Interviewer: What surface does this nanobody cover on the N-acetyltransferase domain of mycothiol acetyltransferase from Salinispora tropica?

The target sequence is: VTLRAYRPGADDDAWLALNAKAFADHPEQGQWTAADLQARRDEPWFDAAGFLLAVDPAGQLLGFHWTKIHERPGSARIGEVYVLGVDPTAHGGGLGKALTAAGLAYLRDQRGLDRVMLYVDESNTAAVALYERLGFARWSAHVNYQLG

The starting nanobody is: QVQLQESGGGLVQPGSSLRLSCAASGFTFGFYNMHWVRQAPGKGPEWVSIINYSGNVTNYATSVKGRFSISRDNPSKTLYLQMNSLRPEDSAVYYCARLEDEGGVDYNDLDYYDYRGQGTQVTVSS

Predicted structure:
């Protein structure tokens, strides 16, 4: 498995298929269309280099980590684990942890950020356990979990 | 053009319930976290609640936790706040607000948000 940046246009169909599989039981995330992807990609914060894909040797997408940087005048920047998904067939192999770590490294090393946040439903005990092992802690009512 | 319009406020007695609605238009509603913020007469704004873009993560100010419930219906582009066991201290103008960039410290400043509606008045008095 290798990691590379998402390529606007070229990866769209493959990502939409992966996103649908990774979030098949989610009421909204798994239902994204090409138009939704284009609209979100057109936002000023979009950064393709921070949109990481995990690819097997055959070129099949197995997972992704889409990062975001929050920028407000007068406030320090904060990164976000925006959306992270793994093909169900690749669960249990540590890919979620690897994608999380890669996105965090991108935000720290390439973008110079010390703080990263995320939102996770507390009932998702596997995801909460992963994030706590990576050093995230429950932080505030506005920012669900934070590292840094 | 982004528009947010709150409704459902009114004059009620302590212990009553109200459900506020916020109709959104002019943007892809399901991309954004949404907030409720309230402002009582003579006081600064107070952040009340957040719901993330997909609706599965919510949180509340300690003053309302356990009594208020935020929800959203992305197909109808509508945000809700169910307010139970209302108290006189809950009297305020309630605003729904959109925020793209989270993580700042100014959630109690109405100008911190990208957009907000004109508000709906809730008055709780005996």
């Amino acid at each position: 498995v290798t990691l590379r940046a998402y390529r606007p246009g070229a990866d769209d169909d493959a990502w939409l298929a992966l996103n649908a599989k990774a979030f098949a039981d989610h009421p909204e995330q798994g239902q994204w269309t090409a138009a939704d992807l284009q609209a979100r990609r057109d936002e000023p914060w979009f950064d393709a280099a921070g949109f990481l894909l995990a690819v097997d040797p055959a070129g099949q997408l197995l997972g992704f980590h889409w990062t975001k940087i929050h920028e407000r005048p007068g406030s320090a920047r904060i990164g976000e684990v925006y959306v992270l998904g793994v093909d169900p067939t690749a669960h249990g192999g540590g890919l979620g942890k690897a994608l999380t770590a890669a996105g965090l490294a991108y935000l720290r090393d390439q973008r110079g950020l010390d703080r990263v946040m995320l939102y996770v439903d507390e009932s998702n005990t596997a995801a909460v356990a992963l994030y706590e092992r990576l050093g995230f802690a429950r932080w505030s009512a506005h920012v669900n979990y934070q590292l840094g | 053009q982004v528009q947010l319009q709150e409704s459902g406020g009114g004059l009620v007695q302590p212990g009553s319930s109200l459900r506020l609605s916020c109709a959104a238009s002019g943007f892809t509603f399901g991309f954004y976290n949404m907030h409720w913020v309230r402002q009582a007469p003579g006081k600064g704004p107070e952040w009340v609640s957040i719901i993330n873009y997909s609706g599965n993560v919510t949180n509340y100010a300690t003053s309302v936790k356990g009594r208020f419930s935020i929800s959203r219906d992305n197909p109808s582009k509508t945000l809700y706040l169910q307010m139970n066991s209302l108290r006189p201290e809950d009297s305020a103008v309630y605003y729904c607000a959109r925020l793209e960039d989270e993580g700042g410290v100014d959630y109690n400043d109405l100008d911190y948000y990208d957009y907000r509606g004109q508000g709906t008045q809730v008055t709780v008095s005996s």

Designer: It covers a charged helical patch around Asp36 and Arg40, a strand and loop from Lys68 to Arg72, and aromatic residues including Trp32, Tyr82, Tyr119 and His142. Numbering is sequential along each chain, with no antibody scheme. The structures, and every verdict on whether binding rises, falls or holds, are computed rather than measured.

Interviewer: Each round builds on the best design so far, the parent. Does Y107A compromise recognition of the target?

Designer: Yes, predicted recognition suffers. The parent's Tyr107, in CDR3, rests against target His142, and with alanine there is no reliable bound pose. The ring probably supplies packing that a methyl group cannot.

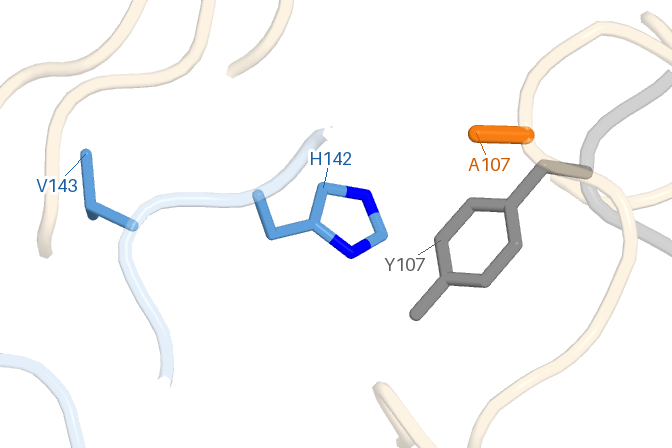
Y107A beside target His142 and Val143, with the old side chain gray, the new one orange and target residues blue. The close-ups each come from a single predicted structure, whose polar contacts are dashed; the text follows the consensus of the predictions, so the two can differ.

Interviewer: How does F31Y with E100A fare against the parent?

Designer: Far worse, in the prediction. The parent's Phe31, in CDR1, lies against target Trp32, Asp36, Ala39 and Arg40. Its Glu100, in CDR3, forms salt bridges with target Arg40 and Lys68 and a hydrogen bond with Trp45. The variant cannot be placed with confidence. Losing the carboxylate is a plausible cause, but the tyrosine may also contribute.

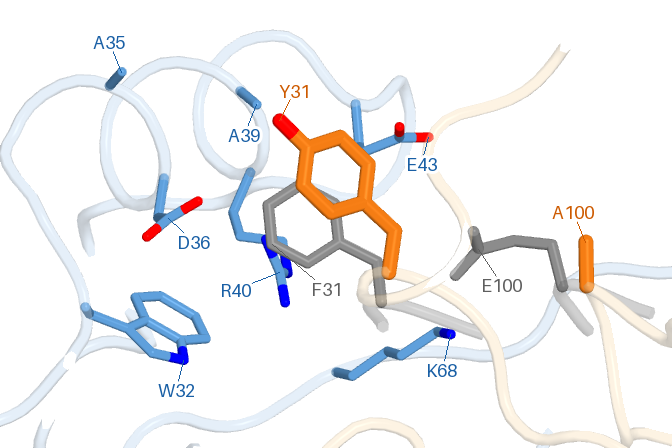
F31Y and E100A near target Trp32, Asp36, Arg40 and Lys68.

Interviewer: With F31R and D101N, is binding tightened or loosened?

Designer: Greatly loosened, by the look of the model, which finds no convincing pose. Arginine puts a positive charge where the binder's phenyl ring meets target Arg40, while asparagine removes a CDR3 negative charge beside target His70, Glu71 and Arg72. Either could be responsible.

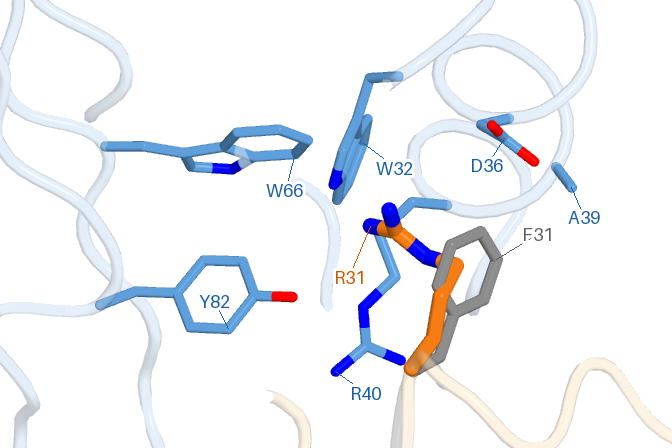
F31R laid onto the parent's pose, near target Trp32, Asp36 and Arg40.

Interviewer: Is complex formation favoured or disfavoured by F31L with N52H?

Designer: Favoured, as computed, so this becomes the parent. Leu31 still packs against target Trp32, Asp36 and Arg40, though the Ala39 contact and a backbone hydrogen bond to Arg40 go. In CDR2, His52 settles against target Tyr119, which asparagine only grazes. Binder Tyr53 also gains packing on target Trp32, and binder Glu102 a hydrogen bond to Tyr119. A small ring may suit that tyrosine, but the credit cannot be divided between the mutations.

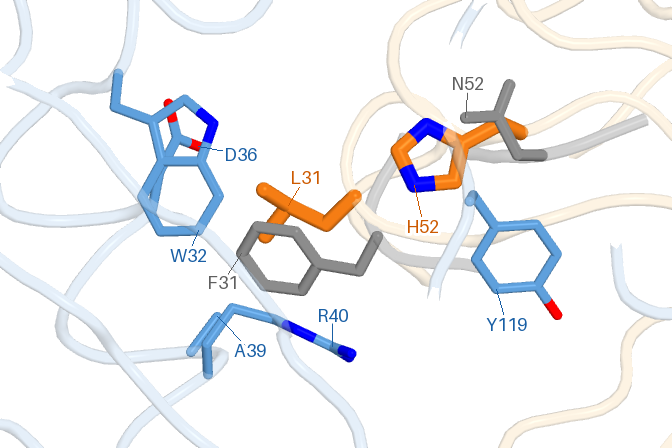
F31L and N52H with target Trp32, Asp36, Arg40 and Tyr119.

Interviewer: Assuming N33P were built, would it beat the parent?

Designer: Probably not; it is predicted to fall far short. Either residue hardly reaches target Tyr119, but nearby binder Leu31 shifts from target Trp32 and Asp36 to Ala39 and Glu43, and binder Ile50 leaves Tyr119. Proline restricts the backbone and lacks an amide hydrogen, so it may distort CDR1.

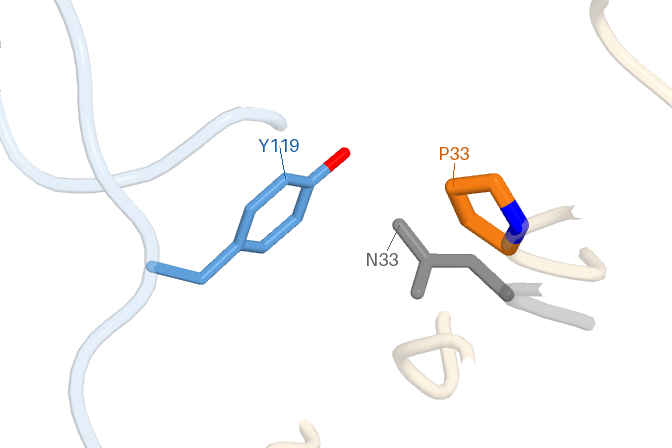
N33P beside target Tyr119.

Interviewer: What is the predicted binding consequence of T28Y with L31V?

Designer: None, or near enough, so the parent stays. Binder Thr28 skims target Asp36, whereas tyrosine lies against Ala35 and Ala39 of that helix. Val31 keeps leucine's packing partners and adds a backbone hydrogen bond to target Arg40. The extra contacts may be worth little, or the mutations may offset each other.

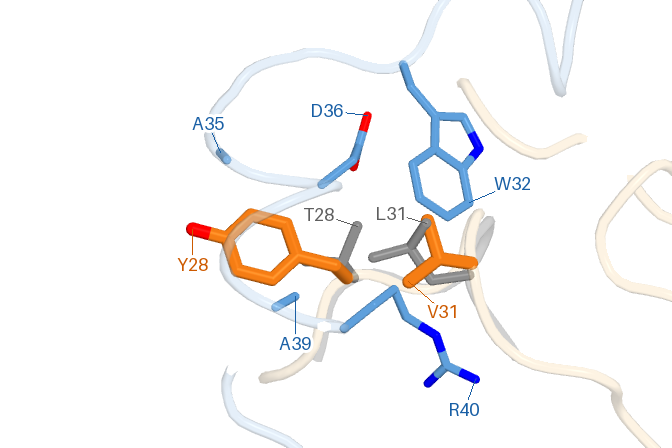
T28Y and L31V with target Trp32, Ala35, Asp36, Ala39 and Arg40.

Interviewer: Does H52W compromise recognition?

Designer: Yes, severely, according to the model. Tryptophan still meets target Tyr119, and binder Ile50 gains contact with target His142, but binder Tyr53 comes away from target Trp32 and Tyr82. The larger ring seems to dislodge its neighbour.

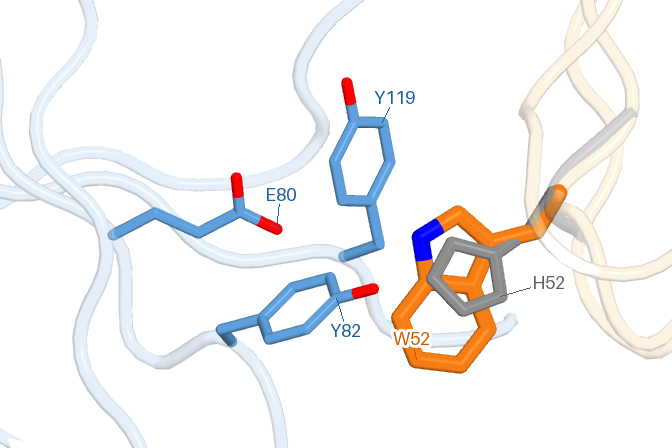
H52W near target Glu80, Tyr82 and Tyr119.

Interviewer: Briefly, how does V57N with E102H compare with the parent?

Designer: It is expected to fare far worse. The parent's Val57, in CDR2, packs against target Tyr119, Val120 and Asp121, and its Glu102, in CDR3, hydrogen-bonds to Tyr119 and makes a backbone bond with target His70. No dependable pose emerges for the variant. Losing either the nonpolar packing or the carboxylate could explain that.

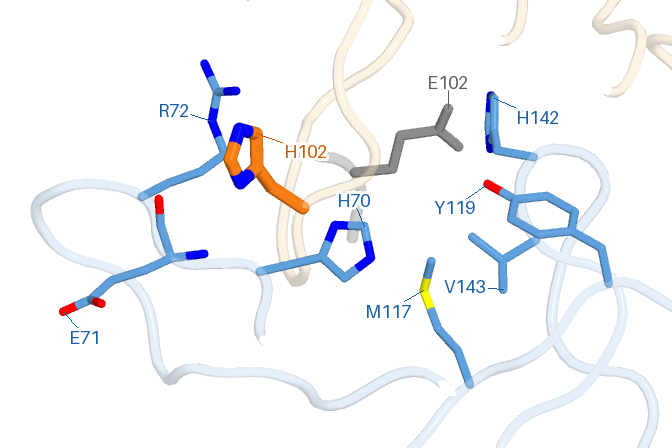
E102H laid onto the parent's pose, near target His70, Met117 and Tyr119.

Interviewer: Do N33M and S54L together tighten or loosen binding?

Designer: They loosen it, going by the prediction. Both replace small polar residues that scarcely meet the target: Met33 now reaches target Tyr119, and Leu54, in CDR2, target Gln29. Packing on target His142 and Val143 grows too, but binder Tyr53 loses target Trp32, and binder Asn59 its hydrogen bond to the backbone of target Ala141. The added bulk may shift CDR2.

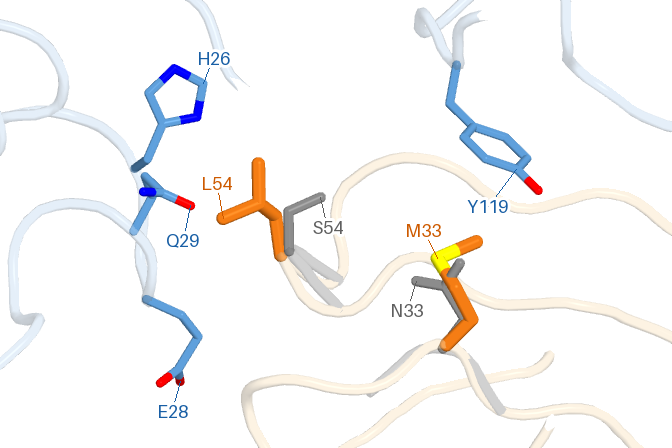
N33M and S54L with target His26, Glu28, Gln29 and Tyr119.

Interviewer: Does N56L favour or disfavour complex formation?

Designer: Neither; predicted binding is about the same, and the parent stays. In CDR2, Asn56 only brushes target His26 and Asp121, while leucine rests on His26 and Pro27. Nonpolar contact with this target loop apparently brings little net benefit.

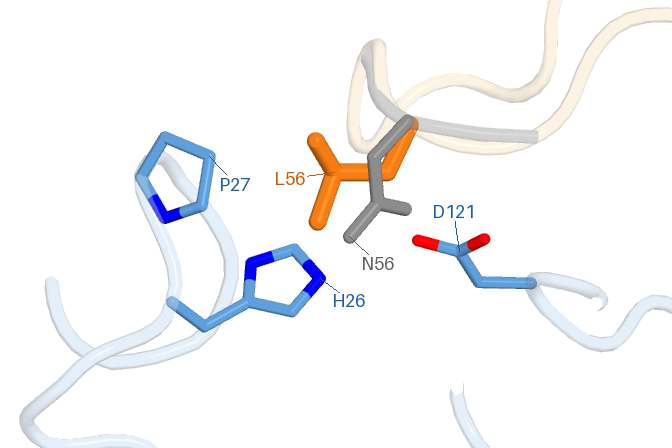
N56L near target His26, Pro27 and Asp121.

Interviewer: If built, would G30R with Y53F outbind the parent?

Designer: Most likely, yes, by the computed ranking, and both mutations carry forward. In CDR1, Gly30 has no stable contact, whereas arginine forms a salt bridge with target Asp36, lies along target Gln31 and hydrogen-bonds to its backbone. Phe53 stays against target Tyr82 but gives up tyrosine's hydrogen bond to target Gln29 and its Trp32 contact. The new charge pair is an appealing explanation, though neither mutation is tested alone.

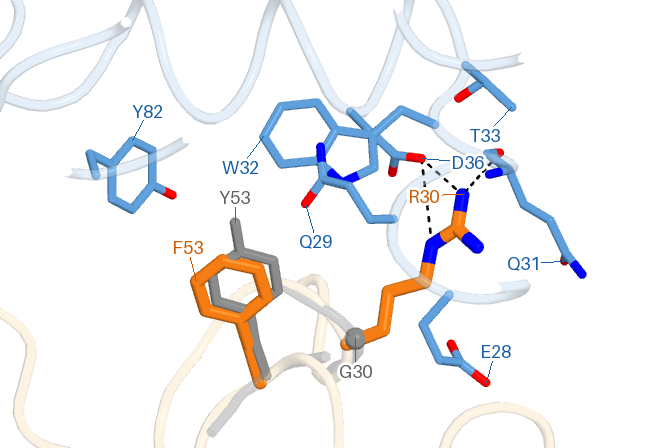
G30R and Y53F with target Gln29, Gln31, Trp32, Asp36 and Tyr82.

Interviewer: Give me a verdict on the predicted effect of L99V on binding.

Designer: Improvement. This becomes the parent, although leucine and valine alike make only glancing contact with target Arg72. Nearby in CDR3, Asp101 trades packing on Arg72 for target His70 and Glu71. A shorter, beta-branched residue may seat the loop better, but its own contacts do not explain the gain.

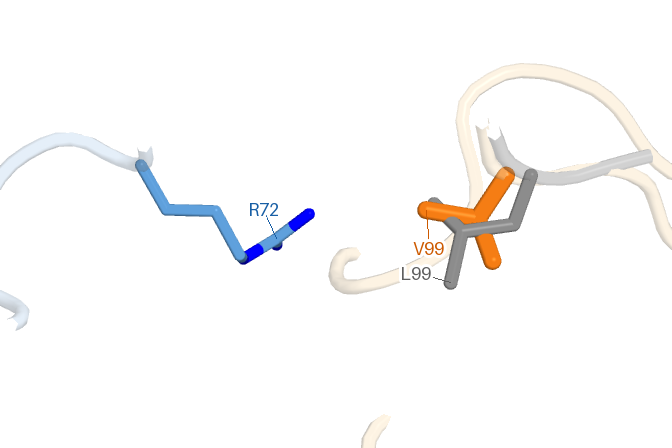
L99V beside target Arg72.

Interviewer: Is recognition compromised by S54Y with E102H?

Designer: Yes, the predicted loss is large. Tyr54 presses on target His26 and Gln29, where serine makes little contact. His102 keeps glutamate's backbone bond to target His70 and its packing on His70 and Met117. Binder Asp101 loses target Glu71, while binder Asp114 gains a salt bridge to target Arg72. These shifts hardly explain such a drop. Both E102H variants do badly, but so do both with a larger residue 54, so the blame stays open.

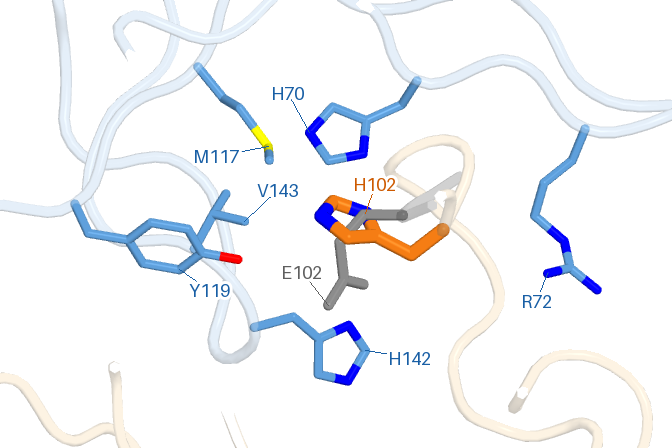
E102H near target His70, Arg72, Met117 and Tyr119.

Interviewer: How does L31A fare relative to the parent?

Designer: It fares worse in the model. Alanine still touches target Trp32 and Arg40, adding a backbone bond to the latter, but no longer reaches Asp36. New contacts from binder Arg30 and Tyr32 do not compensate. A methyl group is probably too small to fill this space.

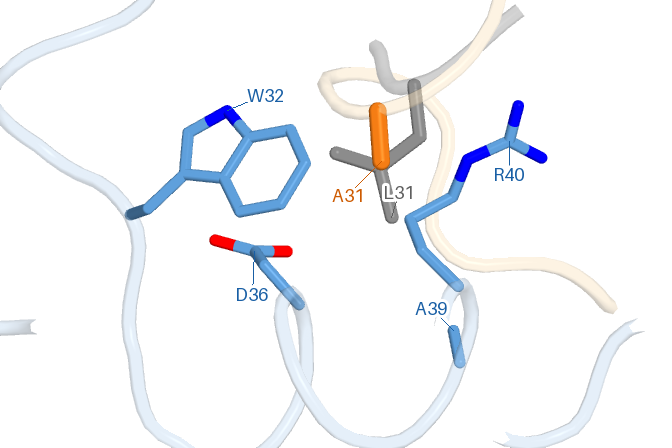
L31A with target Trp32, Asp36, Ala39 and Arg40.

Interviewer: With N59F and Y112W, is binding tighter or looser?

Designer: Looser, the prediction suggests. In CDR2, Asn59 sits lightly by target Ser140 and Ala141, whereas phenylalanine leans on target Tyr119 and Asn144. In CDR3, Trp112 keeps tyrosine's packing and backbone bond with target Arg72. Binder Asp101 and Asp114 gain contacts around Arg72, but binder Asn56 loses a hydrogen bond to target His26. Either bulkier residue might nudge the interface out of position.

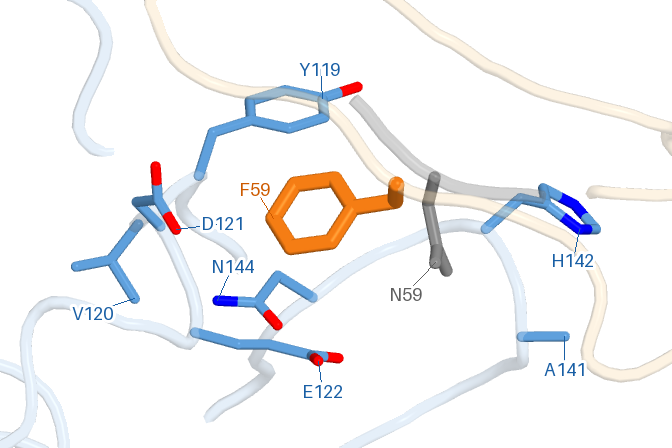
N59F near target Tyr119, Ala141 and Asn144.

Interviewer: Is complex formation favoured or disfavoured by V99T?

Designer: Neither; it is predicted to be about even, so valine stays. Threonine likewise only grazes target Arg72. Binder Asp101 gains contacts with target Glu71 and Arg72, and binder Asp106 a salt bridge to Arg72, while binder Asn56 loses its bond to target His26. Threonine shares valine's branching, so shape may matter more here than polarity.

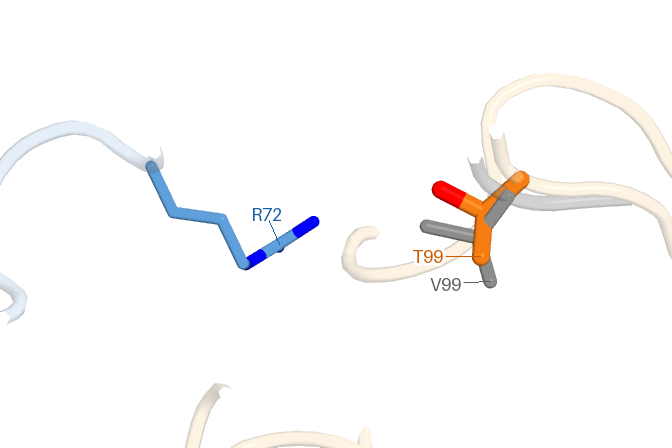
V99T beside target Arg72.

Interviewer: Which design ranks best overall?

Designer: The one carrying G30R, F31L, N52H, Y53F and L99V. It is predicted to bind far better than the start, with a confidently modelled interface.

Its sequence is: QVQLQESGGGLVQPGSSLRLSCAASGFTFRLYNMHWVRQAPGKGPEWVSIIHFSGNVTNYATSVKGRFSISRDNPSKTLYLQMNSLRPEDSAVYYCARVEDEGGVDYNDLDYYDYRGQGTQVTVSS

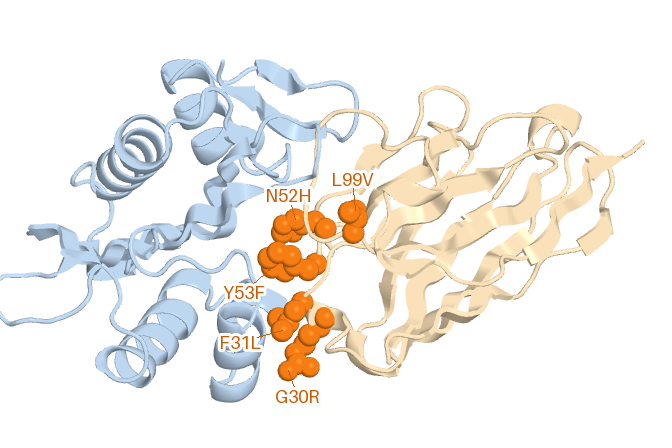
The whole final complex, with the target pale blue, the binder pale orange and side chains that differ from the start as orange spheres.

Interviewer: What does this target want from a binder?

Designer: In CDR1, the predictions favour Arg30 opposite target Asp36, and a medium-sized nonpolar residue at 31 against target Trp32, Asp36 and Arg40. In CDR2, they favour compact His52 and Val57 on target Tyr119, with an aromatic ring at 53 on target Tyr82. In CDR3, the best design has a small beta-branched residue at 99, Glu100 paired with target Arg40 and Lys68, and Asp101 and Glu102 along target His70. Its Tyr107 and Tyr112 cover target His142 and Arg72, respectively. Several of these preferences rest on paired mutations and remain tentative.

The predictions argue most directly against proline at binder position 33, tryptophan at 52 and alanine at 31 or 107. Less certainly, they discourage enlarging 54 or removing the acids at 100 to 102. Extra bulk that merely adds contact is no dependable route to better predicted binding, especially when it displaces a neighbour's packing.